Side-chain substitutions in a minibinder against a response regulator

The starting design was a 63-residue minibinder that laid two helices against its target, a two-component system response regulator. All structures and binding outcomes described here were predictions drawn from modelled interfaces, and none was measured.

Target sequence: MSLPQPSVSNEFVPPTSAPAPGVPDPSVPNPIVPDSGALFTNAPALGMPALGMPAAGVSAPGAAVVGEPERGGPLRVVIAEDGLIVREGIAGMLRRFGHEVVAAVGDAAALIEAVGKHKPDVVVTDVRMPPTFSDEGLQAAIALRTADPALPVLVLSQYVEQTYASELLDSGRAAGVGYLLKDRIGEVEEFVDAMIQVAGGRTVVDQEVVRQLLGRRRDPLQRLTPREREVLGLMAEGRSNTAIARTLVVTEAAVAKHISSLLAKLDLPPDADDHRRVRAVLAYLRG

Starting binder: MSPRDREEERERRADAKKYVIFLGVLIRMLETKLAASSDPDYRRRLVRRIRRAARNRAEVAKD

Backbone model:
């Protein structure tokens, strides 16, 4: 499966007919791709099948394949969202797809309590929640992952905000993590698949977030050697350093050296920002 | 149809109704983004997403 080629390299300014073109400018890249073996699923963008799921059980009748347990049956989900309509809508949608909503809460304190009580398979939370509507949902997610590094979390945001994504990814690297725009939920199959992938340990980033970040950056990919581009391409598929080394028939030390070099060439030095790996992947998807 | 079957049907309809209302909210969020964007490629992607959400809403509303 080839990586989707970015079909968009830039965003145009809003039309002048818009009364307030000051809509938030998400100027930041998204989360660091974990090195723990979580696979970056194919983009949930248009027409892509959910290839991160086994094909077992989706065949024509009479050709039942002994299924991979990867789907695992119903997930137990905790939802944190302060808006009643959005909260109940997500819950109803997840139940239609066979998942169990073990709690649906409206603030960060209730989220922490519900996770402790119910021990869910995945948390779905908005960034902004009471009392200040700034980032309480994100901070609760980070605290939960600090206390339980194996807890998968899918975070929803209305707009692309690099700071929030960076903080989430820094919270742990052992379990699945996702950052989606909230309106992605209208793409029901993509959203449910993303939640399943996050619960399975993968890192999932909204394709539109990737496109917007690429549209704001010059593409320094031309500075990379062919080997560095190969490594970056495999990183963009969500492969771990171990998997990259296996694919390219080199040592993990050589992979780490190539990653260090390409990050430097992309102006992502080791001490500047802890989301460098994700920024490199985003640069590749643009270009 | 048993009383249990009727109760399960009522619950499915209640969940579907909540989801239909929610899809309306999502469509409005996408329309706000469309109104604020002048990028032709982004606008085309937003239109496709609005259409998909509207189809999903209509499909769920049939029951």
């Amino acid at each position: 499966m080839s990586l989707p080629q970015p079909s968009v390299s830039n965003e145009f300014v809003p039309p002048t007919s818009a009364p307030a073109p000051g809509v938030p400018d998400p100027s930041v890249p998204n989360p660091i791709v974990p090195d723990s073996g979580a696979l970056f699923t194919n983009a949930p963008a248009l027409g892509m099948p959910a290839l991160g799921m086994p094909a077992a059980g989706v065949s024509a009748p009479g050709a039942a394949v002994v299924g991979e347990p990867e789907r695992g049956g119903p997930l137990r989900v905790v939802i944190a969202e302060d808006g009643l309509i959005v909260r109940e809508g997500i819950a109803g949608m997840l139940r239609r797809f066979g998942h169990e909503v073990v709690a649906a809460v409206g603030d960060a304190a209730a989220l922490i309590e519900a996770v402790g009580k119910h021990k869910p398979d995945v948390v779905v939370t908005d960034v902004r929640m009471p009392p200040t509507f700034s980032d309480e949902g994100l901070q609760a997610a980070i605290a939960l992952r600090t206390a339980d590094p194996a807890l998968p979390v899918l975070v929803l945001s209305q707009y692309v905000e690099q700071t929030y994504a960076s903080e989430l990814l820094d919270s742990g690297r052992a379990a699945g993590v996702g950052y989606l725009l909230k309106d992605r939920i209208g793409e029901v199959e993509e959203f449910v698949d993303a939640m399943i992938q996050v619960a399975g340990g993968r890192t999932v980033v909204d394709q539109e977030v990737v496109r917007q970040l690429l549209g704001r950056r010059r593409d320094p990919l031309q500075r990379l050697t062919p080997r560095e581009r190969e490594v970056l391409g495999l990183m963009a598929e969500g492969r771990s350093n171990t998997a990259i080394a296996r694919t390219l028939v080199v040592t993990e030390a050589a992979v780490a050296k190539h990653i260090s070099s390409l990050l430097a060439k992309l102006d992502l030095p080791p001490d500047a920002d802890d989301h460098r790996r994700v920024r490199a992947v985003l640069a590749y998807l643009r270009g | 149809m048993s009383p249990r079957d009727r109760e399960e049907e009522r619950e499915r309809r209640a969940d579907a109704k909540k989801y239909v209302i929610f899809l309306g909210v999502l469509i409005r969020m996408l329309e706000t983004k469309l109104a604020a964007s002048s990028d032709p490629d982004y606008r085309r992607r937003l239109v496709r997403r609005i259409r998909r959400a509207a189809r999903n809403r209509a499909e769920v509303a049939k029951d």

The binder's first helix rested Tyr19, Ile21, Phe22 and Leu26 on a largely nonpolar target surface that included Ile85, Val86, Ile90, Met93 and Ile185. Further along, binder Lys33 paired with target Asp183. The second helix presented Arg45, Arg49 and Arg52 to the target's acidic Glu208, Asp183 and Glu187.

The first variant combined Phe22Leu and Leu26Ile. Binder Phe22 had packed against target Val86, Gly89, Ile90 and Ile185, and binder Leu26 against Ile185 alone. The pair pushed predicted binding sharply upward, and both substitutions were carried forward. Leu22 kept all the ring's partners, while Ile26 added target Asp183. The binder shifted, bringing its Ala53 onto target Gly186 and its Asp63 into a salt bridge with target Arg96, although its Ile21 left target Ile85. The new aliphatic pair probably let the helices settle more closely, but neither substitution could be credited separately.

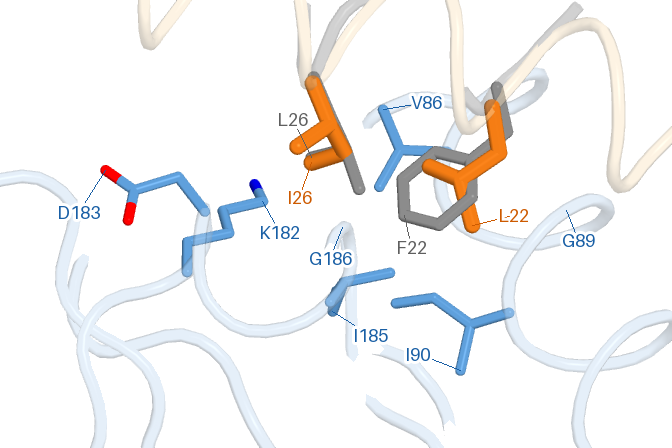
Phe22Leu and Leu26Ile near target Val86, Gly89, Ile90 and Ile185, with old side chains gray, new ones orange and target residues blue. The close-ups each come from a single predicted structure, whose polar contacts are dashed; the text goes by what most predictions agree on, which may be fewer bonds.

Ile26Tyr placed an aromatic ring where the binder's isoleucine had touched target Asp183 and Ile185. The variant was predicted to bind far less strongly than the best design so far. Tyrosine kept those partners and also reached target Val86 and Lys182, but binder Arg52 and Ala53 lost their packing on target Glu187 and Gly186. The bulky ring may have gained its local contacts at the expense of the second helix.

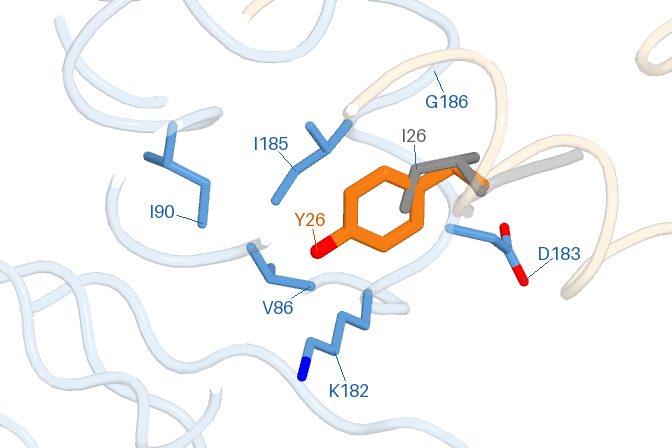
Ile26Tyr among target Val86, Lys182, Asp183 and Ile185.

Lys33Tyr replaced a first-helix lysine that had hydrogen-bonded to the backbone of target Gln158, lain against Tyr159 and formed a salt bridge with Asp183. It yielded a binder expected to grip the target much less firmly than the best design so far. Tyrosine hydrogen-bonded to both the backbone and side chain of Gln158, but gave up the other partners, and binder Lys18 lost its salt bridge to target Glu88. A neutral hydrogen bond was apparently a poor exchange for charge pairing.

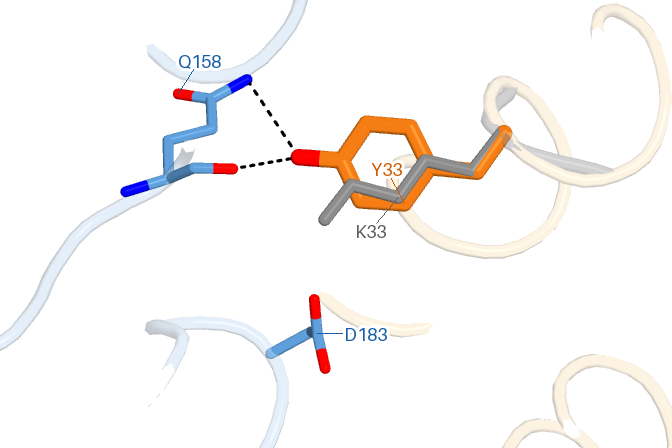
Lys33Tyr beside target Gln158 and Asp183, with the old binder laid onto the new pose.

Leu23Pro and Arg49Gly were made together, one in each helix. Binder Leu23 had touched target Gly186, while Arg49 had bridged target Asp183 and Glu187, close to the like charge of target Arg184. Relative to the best design so far, the pair greatly weakened the predicted association. No reliable pose emerged, so new contacts could not be assigned. Proline interrupts helical hydrogen bonding, and glycine both loosens a helix and removes the charged side chain, so either could have been responsible.

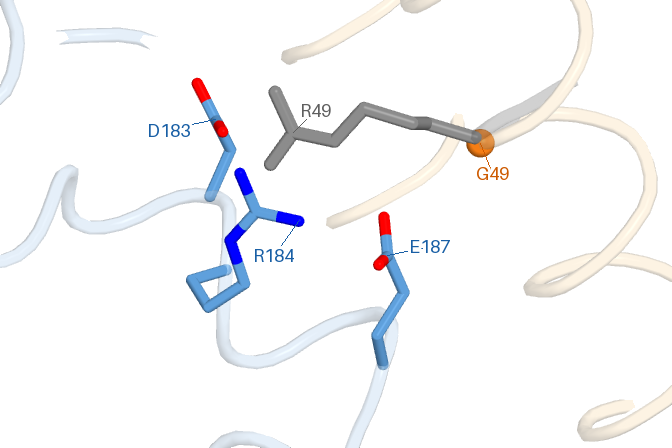
Arg49Gly near target Asp183, Arg184 and Glu187, with the variant laid onto the earlier design's pose.

Ala53Arg lengthened a second-helix residue whose methyl group had rested on target Gly186. The substitution drove computed binding far below that of the best design so far. The arginine formed salt bridges with target Asp183 and Glu187 and a hydrogen bond to the Asp183 backbone. However, the binder moved, and its Asp15 lost hold of target Gly92 and Arg95. Making room for a long side chain probably cost more across the interface than the new bonds returned.

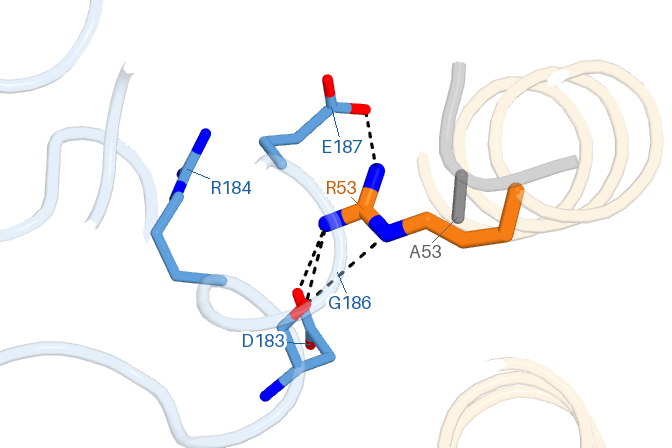
Ala53Arg beside target Asp183, Gly186 and Glu187.

Asp15Glu added one methylene to the first-helix aspartate that had packed against target Gly92 and paired with Arg95. In the prediction, this variant bound much less strongly than the best design so far. Glutamate only grazed those two residues, and the salt bridge was gone. Since the charge was unchanged, the likely cause was geometric, with the longer side chain holding its carboxylate out of position.

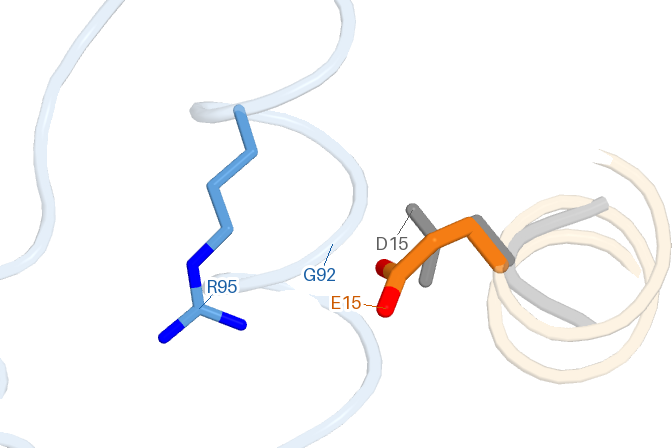
Asp15Glu beside target Gly92 and Arg95, with the old binder laid onto the new pose.

Leu22Asp and Leu23Gln changed neighbouring binder leucines, the former lying against target Val86, Gly89, Ile90 and Ile185, the latter against Gly186. They yielded a binder whose predicted grip was far looser than that of the best design so far. It could not be placed on the target with confidence. Burying a carboxylate among nonpolar groups is costly, which made Asp22 a plausible cause, although its effect was not separated from that of Gln23.

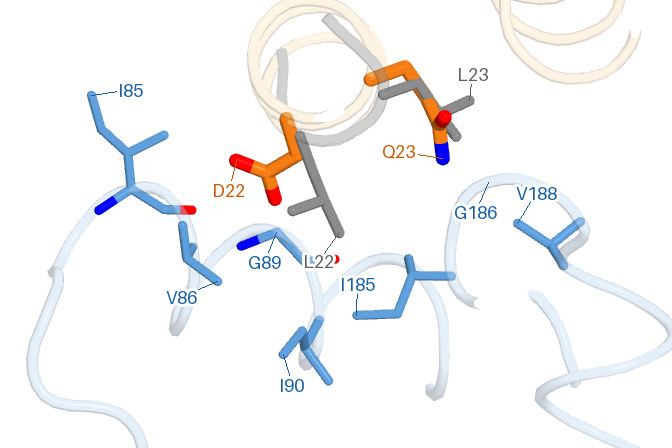
Leu22Asp and Leu23Gln near target Val86, Ile90, Ile185 and Gly186, with the variant laid onto the earlier design's pose.

Lys33Arg exchanged one basic residue for another where the binder met target Gln158, Tyr159 and Asp183. Relative to the best design so far, it weakened the modelled association. Arginine retained the backbone hydrogen bond and the salt bridge but no longer lay against Tyr159. The pose also shifted, and binder Met29 left target Gln158. The loss was smaller than with tyrosine, suggesting that positive charge helped here and that the slimmer lysine fitted best.

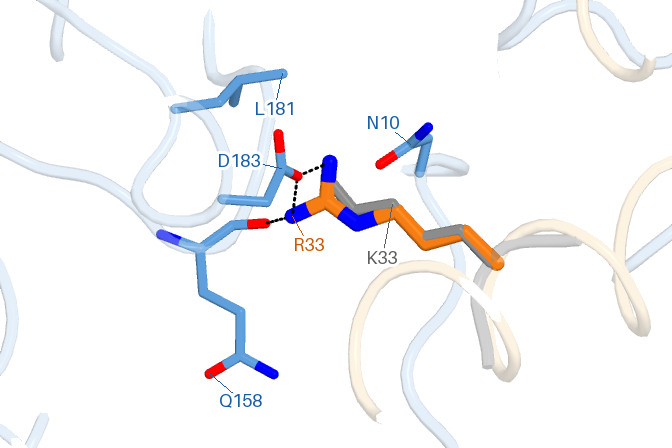
Lys33Arg near target Gln158, Leu181 and Asp183, with the old binder laid onto the new pose.

Asp15Gln put a neutral amide in place of the binder carboxylate that had met target Gly92 and Arg95. It pushed predicted binding downward from the best design so far. Glutamine still packed against both residues but could not form the salt bridge. That retained packing may explain why it cost less than glutamate had.

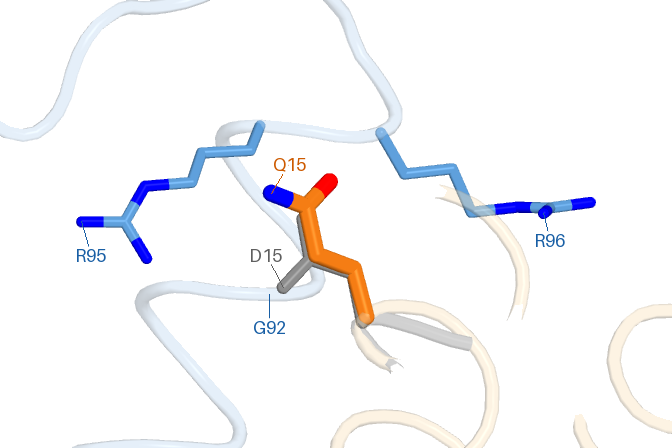
Asp15Gln beside target Gly92, Arg95 and Arg96.

Arg49Asp and Arg52Asn altered the second helix, where Arg49 had formed salt bridges with target Asp183 and Glu187, and Arg52 with target Glu187 and Glu190. This variant was computed to bind far less strongly than the best design so far, and its position on the target remained uncertain. Removing two positive charges and adding a negative one probably turned attraction to this acidic patch into repulsion, though the share of each substitution was unknown.

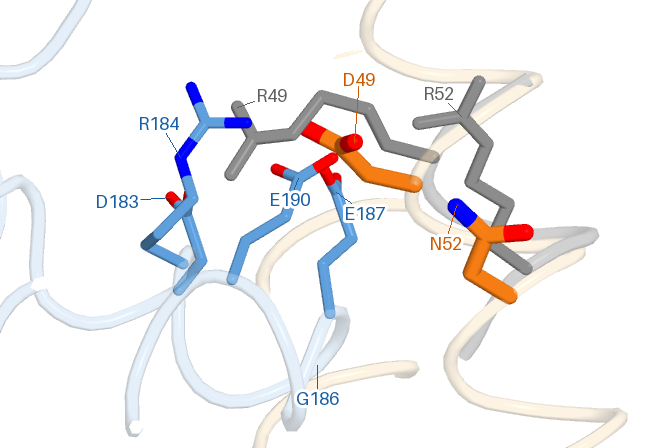
Arg49Asp and Arg52Asn near target Asp183, Glu187 and Glu190, with the variant laid onto the earlier design's pose.

Asp15Leu introduced a hydrocarbon side chain where the binder's aspartate had touched target Gly92 and paired with Arg95. The resulting binder was expected to hold the target much less firmly than the best design so far. Leucine touched both residues without a salt bridge, and binder Met29 lost contact with target Gln158. Taken together, the replacements suggested that this site favored a side chain both short and negatively charged.

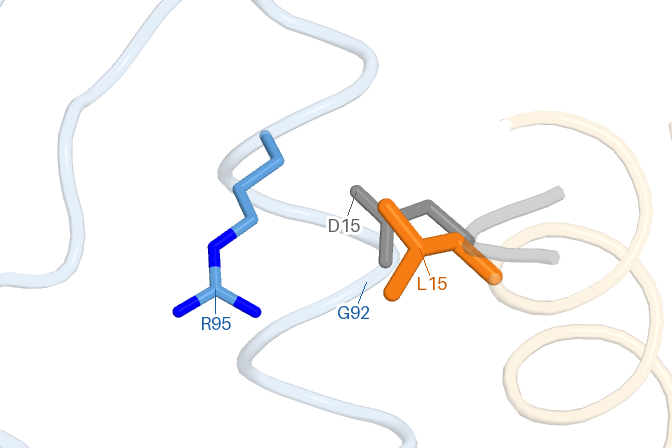
Asp15Leu beside target Gly92 and Arg95.

Met29Ser shortened a first-helix residue that had lain against target Gln158 and Lys182. Relative to the best design so far, it left the predicted association about the same, and methionine was retained. Serine hydrogen-bonded to Gln158, and binder Asp15 gained packing against target Arg95. These gains may have offset the lost methionine contacts.

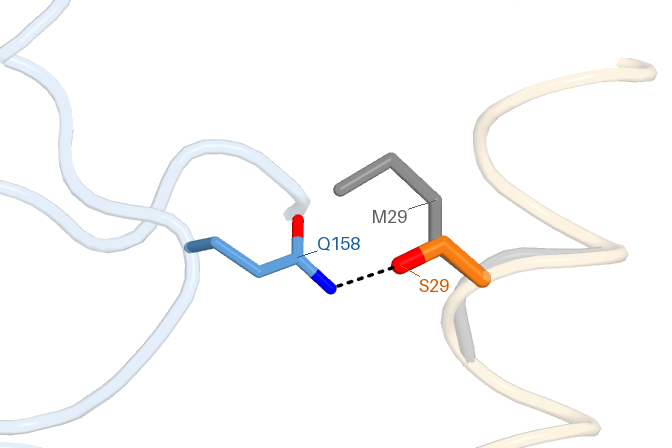
Met29Ser beside target Gln158, with the old binder laid onto the new pose.

Ala36Met was paired with Arg49Pro. Binder Ala36, in the first helix, had made no consistent target contact, whereas Arg49 had bridged target Asp183 and Glu187. Together the substitutions sent predicted binding far below that of the best design so far, and no dependable pose was obtained. Proline probably disturbed the second helix as well as removing the salt bridges. Every variant lacking Arg49 had fared poorly, but each carried another substitution, so its importance remained an inference.

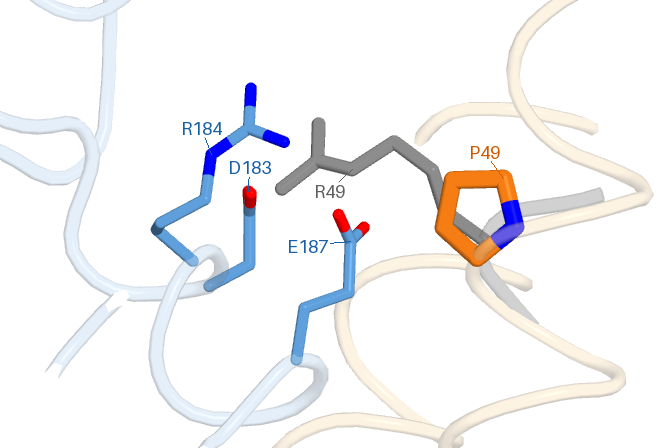
Arg49Pro near target Asp183, Arg184 and Glu187, with the variant laid onto the earlier design's pose.

Met29Gln put a polar side chain of similar length where the binder's methionine had touched target Gln158 and Lys182. The variant was predicted to bind about as strongly as the best design so far and was not carried forward. Glutamine merely brushed Gln158. Together with the serine result, this implied that the methionine's packing contributed little.

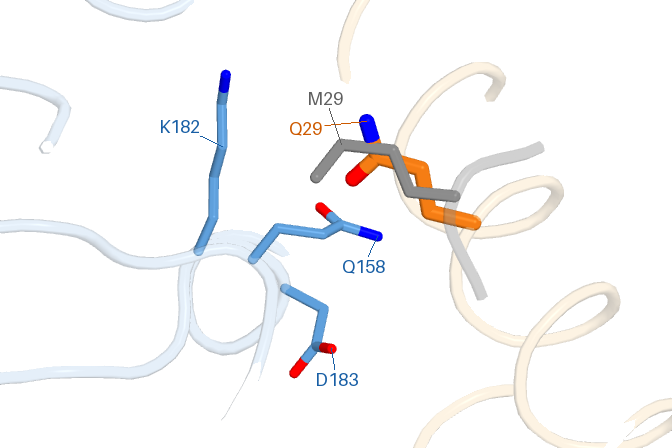
Met29Gln near target Gln158, Lys182 and Asp183.

Tyr19Val replaced a first-helix ring that had rested on target Met93, Arg96 and Val188. It yielded a binder predicted to grip the target more firmly than the best design so far, and it was kept. Valine packed against target Gly92 and Met93. Elsewhere, binder Asp15 gained contact with target Arg96, binder Ile21 with target Ile85, and binder Leu23 with target Val188. The smaller residue probably allowed its neighbours to approach the target and take over the ring's former partners.

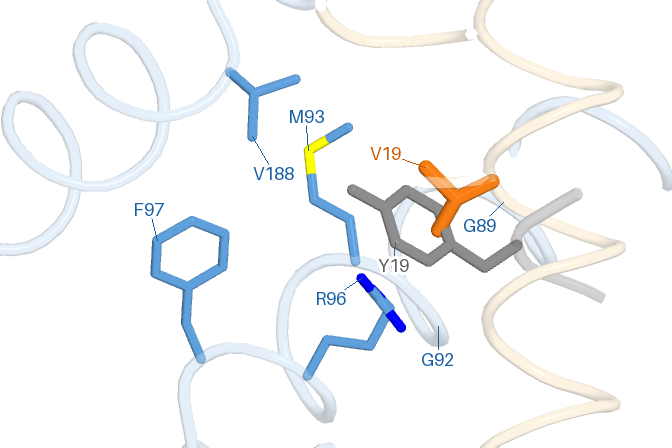
Tyr19Val among target Gly92, Met93, Arg96 and Val188.

Asp41Lys and Tyr42Asp were then made in the second helix of the Val19 design. Binder Asp41 had no lasting target contact, and Tyr42 had leaned on target Glu208. Relative to the best design so far, the pair did not appreciably alter the predicted association and was not adopted. Lys41 likewise found no steady partner, while Asp42 sat near the like charge of Glu208. The pose shifted, with binder Arg52 gaining a salt bridge to target Glu190, binder Leu23 meeting target Gly186, and binder Lys33 losing its hydrogen bond to target Gln158. Gains and losses may have roughly cancelled.

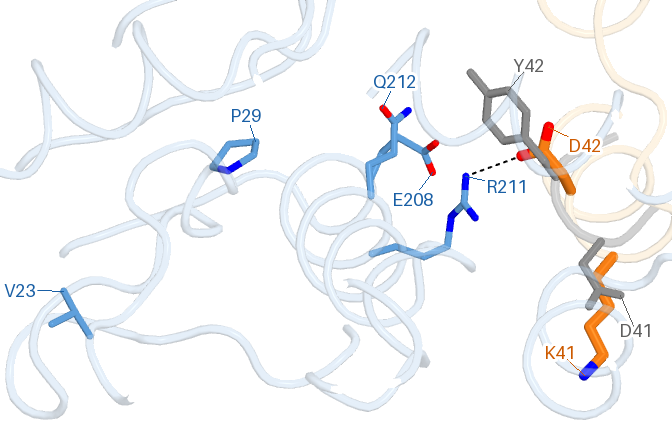
Asp41Lys and Tyr42Asp with target Glu208, Arg211 and Gln212.

The best design overall carried Tyr19Val, Phe22Leu and Leu26Ile. Its interface was modelled with confidence, and it was predicted to bind far better than the starting design.

Final binder: MSPRDREEERERRADAKKVVILLGVIIRMLETKLAASSDPDYRRRLVRRIRRAARNRAEVAKD

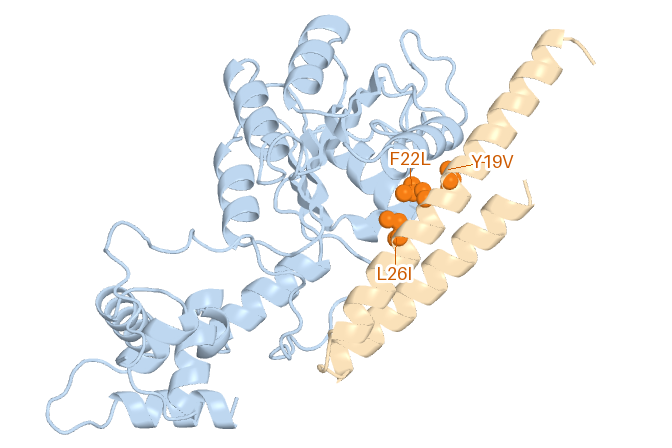
The final complex, with the target pale blue, the binder pale orange and the side chains that differ from the start shown as orange spheres.

Against this target, the predictions favored compact aliphatic residues on the binder's first helix: Val19 by target Gly92 and Met93, and the Leu22 and Ile26 pair over the patch formed by target Val86, Ile90 and Ile185. Around that core they favored closely fitted charges, with binder Asp15 facing target Arg95 and binder Lys33 facing target Asp183, where even replacements of the same charge lowered predicted binding. On the second helix they favored a small residue at position 53 against target Gly186 and, on the evidence of paired substitutions only, arginines at 49 and 52 facing the acidic patch.

Binder position 29 tolerated polar replacements, and positions 41 and 42 tolerated a joint change. The predictions argued against bulky residues at 19, 26 and 53 and, less directly, against polar residues at 22 and 23, an acid at 49, and proline or glycine within the helices. They generally favored side chains that let both helices stay seated over larger ones that added contacts at a single site.